Scientist: The target is a cold shock protein of the CspA family from Arthrobacter, and the site lies on its beta strands and adjoining loops. The binder is an antibody Fv, with its heavy chain (HC) and light chain (LC) each numbered sequentially.

Target sequence: MNSARAKAMVCFWKAEEGWGELILPDGKKCFAHFSVIEQSGGYRSLKAGDLVDVEWTAASQDEYAFVAVSIQPL

Starting binder: VH: EVTLKESGPALVKPTQTLTLTCTFSGFSLSTDGIGVGWIRQPPGKALEWLANILYDDGKYYNPSLKNRLTISKDTSKNQVVLTMTNMDPVDTATYYCARILVSKGNVWGQGTMVTVSS VL: DIQMTQSPSSLSASVGDRVTITCLASEDIIKILAWYQQKPGKAPKLLIYAASKLGSGVPSRFSGSGSGTDYTLTISSLQPEDFATYYCQQLSFKSSTFGGGTKVEIK

Computed backbone of the complex, before any changes:
């Protein structure tokens, strides 16, 4: 199982559902779940326009072909 | 088809407040990941970003102008409104609104010329 | 805020020339960058989005490349209709700044 790291921007975030979409540098759309956000304390959430450092892999999630496995807010 | 149209006064006196309305069709500001932005261009000069408003009501302003700008939306009317206070002749420009969507590129309105003169 | 430095500010070229325009961002913009063409009296027209993807109906002589902070627009063989001003824009929702523009003139 291969993964990669990149900076990405949050395209949208569904705060009530705890997930959103990232745009990777090559334009790929990546699924992001709140549980992979690496943040001590507080509420794990993102907002449209946020930059993150993401580890992602090719995997199927709904219509997404790429899934975040770890997110570090920047 | 996505379209946007800017409306507002063509002439504003110095110190007055400019109010511009962007009316659009072919998309909704309730759609995830969509925004509307304002850009201006003084005659013969470069494009200058002014402000963005996003589907989640996030509002972001050019830092050099943030004390003069206010952006708001009315999603039910497909409108975005920009106000800019204390207008000066150097603010004479064509003002554009644009739909922001990074995955498909932006779509621009035709622009409206605003002249600031006594 | 992210500053975009576009170069050159102007250039003179002949029909058939290869033209290269660059934009430098003050920080990594992760290919969230567009290129526009603007002719006098008209709104800007999208050429390239996501750093390298052609806009609808844009001729294939236009191409975009780059990553990180360095981005390039290339016109492989300049045509008469390509004499215009070109702008880059980084498209962060929180800040959507433009380069200063490049005027491409006939030699």
């Amino acid at each position: 199982m291969n993964s990669a790291r990149a900076k990405a921007m949050v395209c949208f975030w569904k705060a009530e559902e705890g997930w959103g979409e990232l745009i990777l540098p090559d334009g790929k759309k990546c699924f992001a779940h709140f549980s992979v956000i690496e943040q001590s304390g507080g509420y794990r959430s993102l907002k449209a326009g946020d930059l993150v450092d993401v580890e992602w892999t090719a995997a199927s999630q709904d219509e997404y072909a790429f899934v975040a496995v770890s997110i570090q807010p920047l | 088809e996505v379209t946007l149209k800017e409306s507002g006064p063509a002439l504003v006196k110095p110190t007055q407040t400019l109010t511009l309305t962007c009316t659009f069709s072919g998309f909704s500001l309730s759609t995830d990941g969509i925004g509307v932005g304002w850009i201006r261009q003084p005659p013969g000069k470069a494009l200058e970003w002014l402000a963005n408003i996003l589907y989640d009501d996030g509002k972001y302003y050019n830092p050099s102008l943030k004390n003069r700008l206010t952006i708001s939306k009315d999603t039910s009317k497909n409108q975005v409104v920009l106000t800019m206070t204390n207008m000066d002749p150097v603010d004479t420009a064509t003002y554009y609104c644009a739909r922001i969507l990074v995955s498909k590129g932006n779509v621009w309105g035709q622009g409206t010329m605003v002249t600031v003169s006594s | 805020d992210i500053q975009m430095t576009q170069s050159p500010s102007s250039l003179s070229a002949s029909v058939g020339d290869r033209v290269t325009i660059t934009c430098l961002a003050s920080e990594d913009i992760i290919k969230i960058l567009a290129w526009y063409q603007q002719k006098p009296g008209k709104a800007p027209k999208l050429l390239i989005y996501a750093a390298s993807k052609l806009g609808s109906g844009v001729p294939s002589r236009f191409s975009g490349s780059g990553s990180g902070t360095d981005y390039t627009l290339t016109i492989s063989s300049l045509q008469p209709e390509d004499f215009a001003t070109y702008y880059c824009q980084q498209l962060s929702f929180k800040s959507s700044t433009f380069g200063g523009g490049t005027k491409v003139e006939i030699k």

Colleague: Every structure and change in binding here is computed, and none is measured.

Scientist: The first step pairs HC D32→F with LC K94→Y. HC D32 rests on target F12 and forms a salt bridge with K14, while LC K94 rests on target G49 and pairs with D50. Is that an upgrade?

Colleague: No, it's a large predicted downgrade. No reliable bound arrangement emerges. Losing the charge pairs is a plausible cause, but the mutations can't be judged separately.

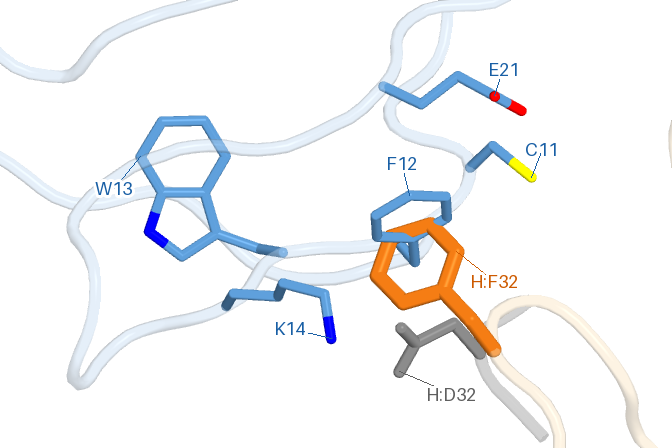
HC D32→F is overlaid on the earlier pose near target F12 and K14, with the old side chain gray, the new one orange and target residues blue. Each close-up shows one of several predicted models, with close polar atoms joined by dashes; the discussion ignores those that don't recur across predictions.

Scientist: HC Y55 lies against target F12 and A48 and hydrogen-bonds to the W13 backbone. Does the antibody bind better with Y55→V?

Colleague: No, far worse in the prediction, and its placement is uncertain. Valine has neither ring nor hydroxyl, so it probably gives up both the packing and the hydrogen bond.

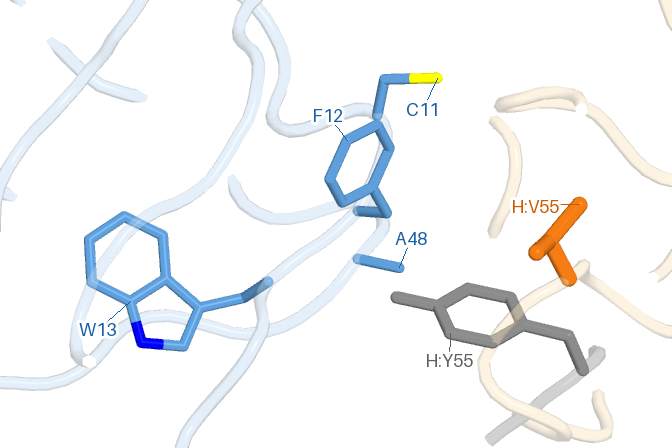
HC Y55→V is shown with target F12, W13 and A48.

Scientist: HC L54 leans on target A48. If the binder carried L54→K, would binding get stronger?

Colleague: No, it would be expected to weaken sharply. The complex is poorly defined, perhaps because a charged lysine suits that small nonpolar contact badly.

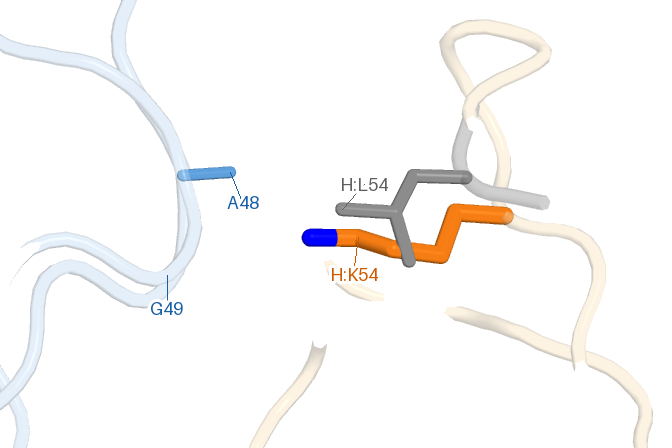
HC L54→K appears beside target A48 and G49.

Scientist: HC S103 grazes target K29, and LC I32 sits on target M9. Is HC S103→T with LC I32→E an upgrade?

Colleague: No, it's a predicted downgrade. The threonine packs against target I23, but the glutamate leaves M9 and only brushes I23. Lost hydrophobic packing may outweigh anything threonine adds.

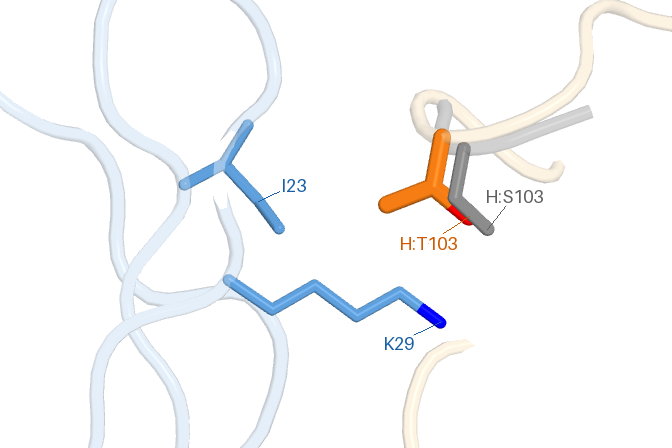
HC S103→T is shown with target I23 and K29.

Scientist: Take HC D32→F again, replacing the partner of target F12 and K14, now with LC K53→E. That lysine skims target D26 and G27. Is binding better?

Colleague: No, it's computed to be far worse, with no dependable pose. The missing bridge to target K14 is a suspect shared with the first step, though glutamate might also repel target D26.

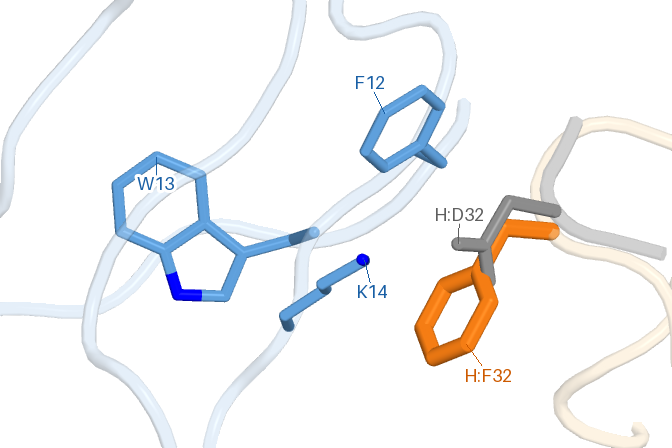
HC D32→F appears with target F12, W13 and K14.

Scientist: LC K31, in CDR-L1, rests against target P25. Would K31→R strengthen binding?

Colleague: Yes, predicted binding gets stronger, and this becomes the current lead. Arginine keeps the packing and adds a hydrogen bond to the P25 backbone. Its longer side chain probably reaches a carbonyl that lysine misses.

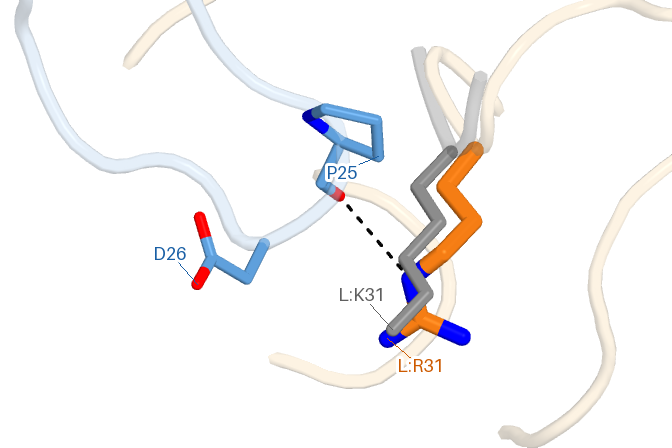
LC K31→R is shown beside target P25 and D26.

Scientist: HC D56 forms a salt bridge with target K47. Is D56→I an upgrade over the current lead?

Colleague: No, it's a steep downgrade in the model, and the binder has no clear placement. Isoleucine can't pair with lysine, which is the likely cost.

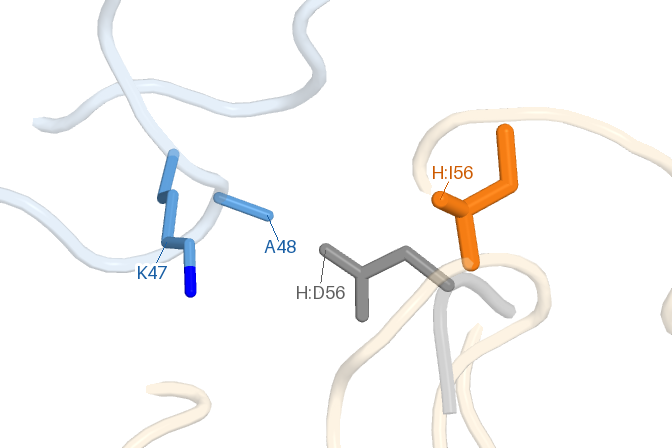
HC D56→I appears near target K47 and A48.

Scientist: Does it bind better with HC D56→Q, which keeps the partner of target K47 polar?

Colleague: No, far worse by prediction. Glutamine hydrogen-bonds to the target W13 backbone, but the salt bridge is gone. Polarity alone apparently can't replace aspartate's charge.

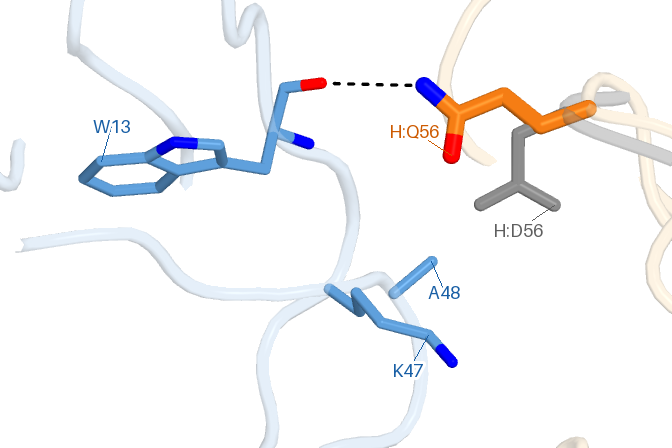
HC D56→Q is shown with target W13, K47 and A48.

Scientist: LC I30 nestles against target K7, A8 and M9. If it carried I30→F, would the binder hold on more tightly?

Colleague: No, modelled binding weakens instead. The ring keeps target K7 and reaches L51, but leaves A8 and M9. The compact, branched isoleucine seems to fit this strand better.

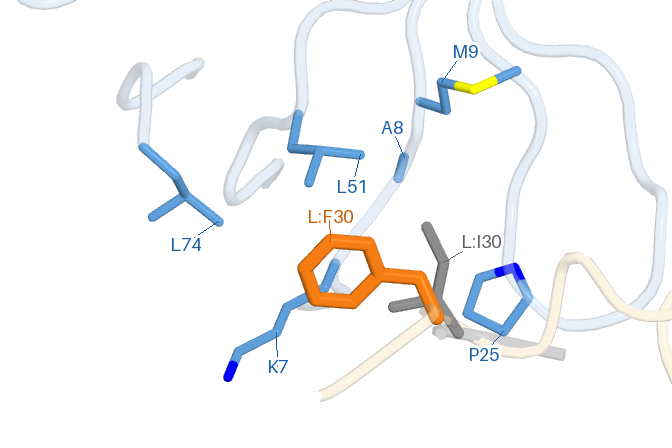
LC I30→F appears among target K7, A8, M9 and L51.

Scientist: LC F93, in CDR-L3, covers target M9, C11, A48 and G49. Is F93→D an upgrade?

Colleague: No, it's a major predicted downgrade, without a trustworthy pose. That patch is largely nonpolar, so a short, charged side chain probably covers little of it and is costly to bury.

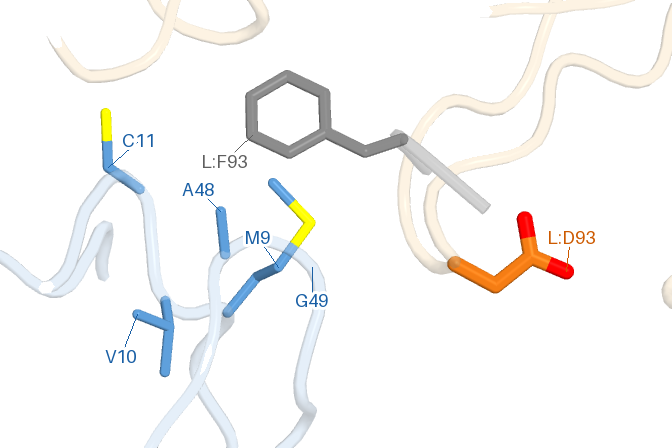
LC F93→D is overlaid on the earlier pose near target M9, C11, A48 and G49.

Scientist: In the current lead, HC L54 only grazes target A48, and HC D56 pairs with target K47. Is binding better with L54→F and D56→E?

Colleague: No, it's predicted to be worse. Phenylalanine finds no stable contact, and glutamate brushes A48 without bridging to K47. Farther off, LC I30 loses target M9, and LC K94 loses target G49 and D50. The larger residues may shift the whole binder, so keeping the charge doesn't guarantee keeping the bridge.

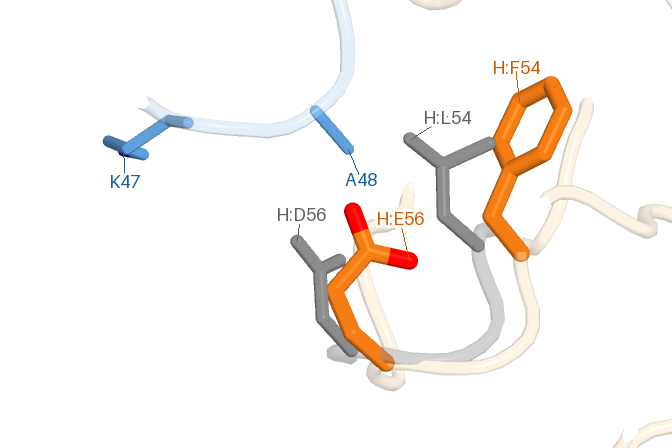
HC L54→F and D56→E are shown with target K47 and A48.

Scientist: HC D32 engages target F12 and K14, and HC G33 lightly touches target C11 and F12. Would D32→Y with G33→F make binding stronger?

Colleague: No, computed binding would be much weaker. The pose is unresolved, but the pair removes a charge partner and may crowd the space around the glycine.

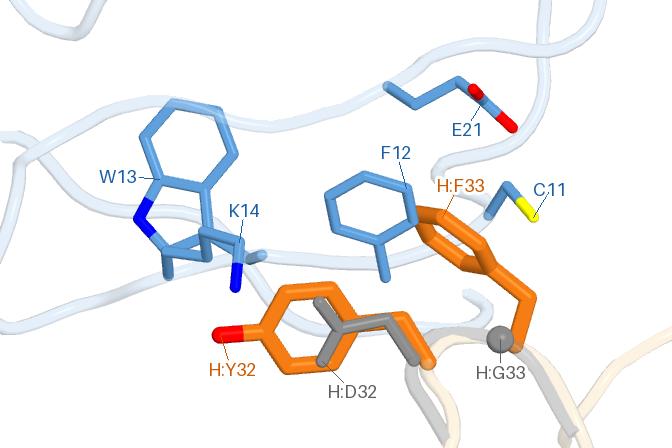
HC D32→Y and G33→F are overlaid on the earlier pose near target C11, F12 and K14.

Scientist: Back to HC Y55, on target F12, A48 and the W13 backbone. Is Y55→R an upgrade?

Colleague: No, the prediction is a large downgrade, with no convincing bound geometry. Arginine can donate hydrogen bonds, but it probably can't reproduce the ring's fit, and it brings positive charge to a lysine-rich site.

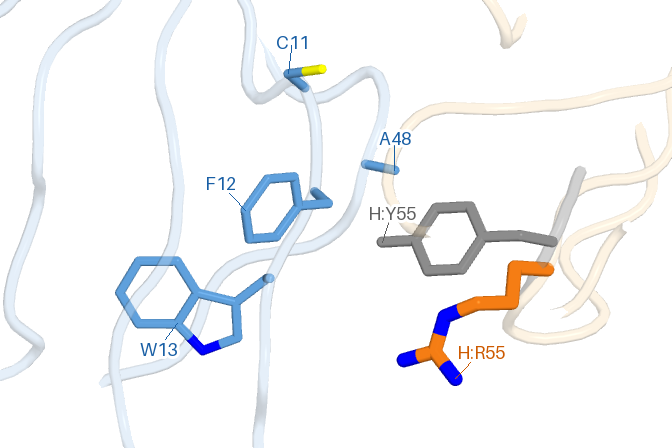
HC Y55→R appears with target F12, W13 and A48.

Scientist: HC D32→P replaces the contact with target F12 and K14, and LC R31→K replaces the arginine bonded to target P25. Does that pair bind better?

Colleague: No, worse in the model. Packing on F12 and P25 survives, but the salt bridge and backbone hydrogen bond don't. Undoing the earlier arginine gain likely contributes, leaving proline's share unclear.

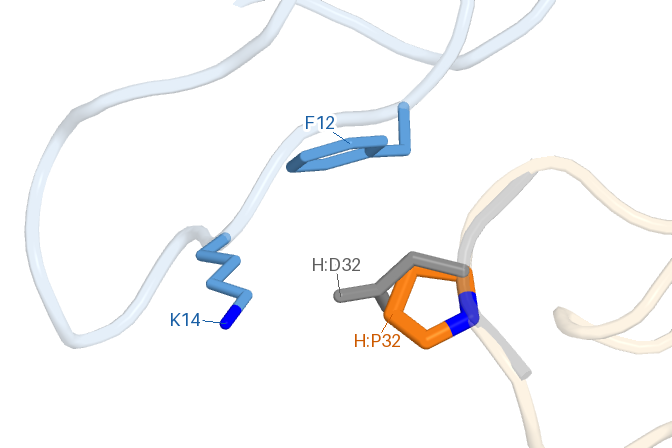
HC D32→P is shown beside target F12 and K14.

Scientist: HC Y55→W keeps an aromatic residue where tyrosine meets target F12, A48 and W13. Would binding get stronger?

Colleague: No, it's expected to weaken greatly. Tryptophan still lies against F12 and A48, but the W13 backbone bond disappears, and LC F93 loses target G49. Together with valine and arginine, this suggests that the position needs tyrosine's particular ring and hydroxyl.

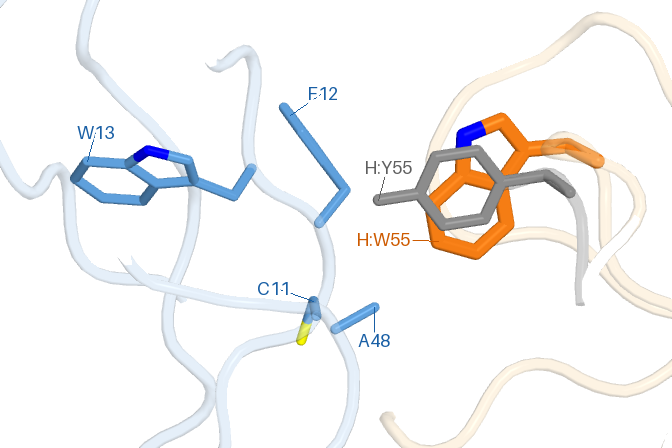
HC Y55→W appears with target F12, W13 and A48.

Scientist: HC G33 skims target C11 and F12, and HC L54 skims target A48. Is G33→I with L54→F an upgrade?

Colleague: No, it's a severe predicted downgrade, and the binder can't be placed with confidence. There may be little room at HC G33, although neither mutation is tested alone.

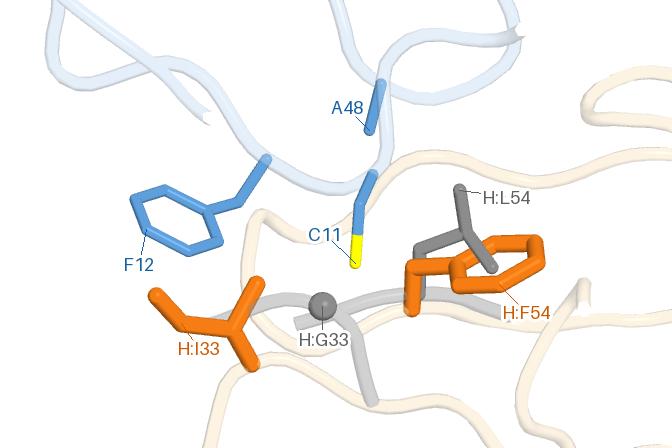
HC G33→I and L54→F are shown near target C11, F12 and A48.

Scientist: HC S103, in CDR-H3, now just reaches target I23 and K29, while LC I32 sits on target M9. Does the antibody bind better with HC S103→D and LC I32→F?

Colleague: Yes, it's predicted to bind better, and this becomes the current lead. The aspartate packs against I23 and forms a salt bridge with K29. The phenylalanine spans M9 and I23, though LC I30 loses M9. Both charge pairing and broader nonpolar cover could help, and neither mutation can take the credit alone.

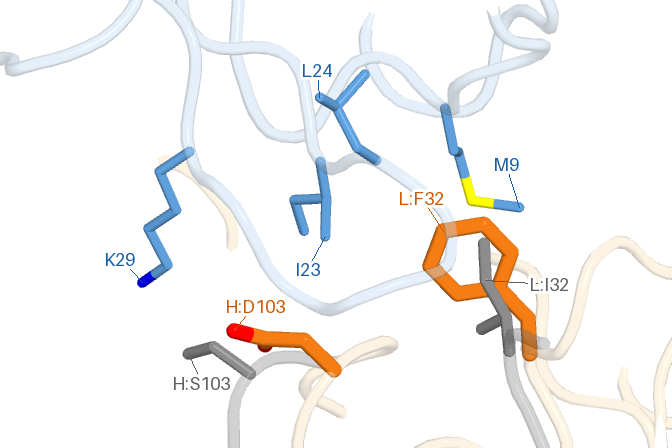
HC S103→D and LC I32→F appear with target M9, I23 and K29.

Scientist: Which design comes out best overall?

Colleague: The one carrying LC K31→R, LC I32→F and HC S103→D. Its predicted binding is far better than the starting design's, and its interface is modelled with confidence.

Final binder: VH: EVTLKESGPALVKPTQTLTLTCTFSGFSLSTDGIGVGWIRQPPGKALEWLANILYDDGKYYNPSLKNRLTISKDTSKNQVVLTMTNMDPVDTATYYCARILVDKGNVWGQGTMVTVSS VL: DIQMTQSPSSLSASVGDRVTITCLASEDIIRFLAWYQQKPGKAPKLLIYAASKLGSGVPSRFSGSGSGTDYTLTISSLQPEDFATYYCQQLSFKSSTFGGGTKVEIK

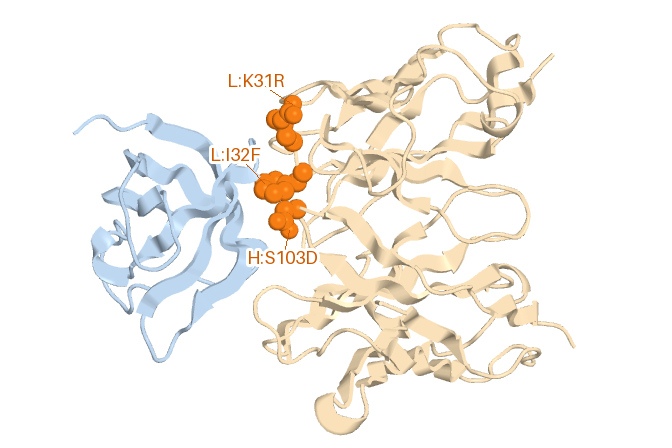
The whole final complex shows the target in pale blue and the binder in pale orange, with side chains that differ from the start as orange spheres.

Scientist: So what does this target want from a binder?

Colleague: The predictions favor aromatic cover of its nonpolar surface: LC F32 over target M9 and I23, and LC F93 over target C11, A48 and G49. They favor tyrosine at HC 55, which covers target F12 and A48 while bonding to the W13 backbone. Smaller hydrophobic residues fill in, with LC I30 on target K7 and A8, and HC V102 on target M9.

Around that patch they favor complementary charges. HC D32, HC D103 and LC D28 meet target K14, K29 and K7 respectively, and LC K94 meets target D50. Arginine is preferred at LC 31, against target P25, and aspartate at HC 56, although the former's hydrogen bond and the latter's bridge to target K47 aren't evident in the final model.

The predictions argue against removing those charges, putting charge onto the nonpolar contacts, or enlarging LC I30 or HC Y55. Extra bulk at HC G33 and L54 also looks unfavorable, though that evidence comes only from paired mutations.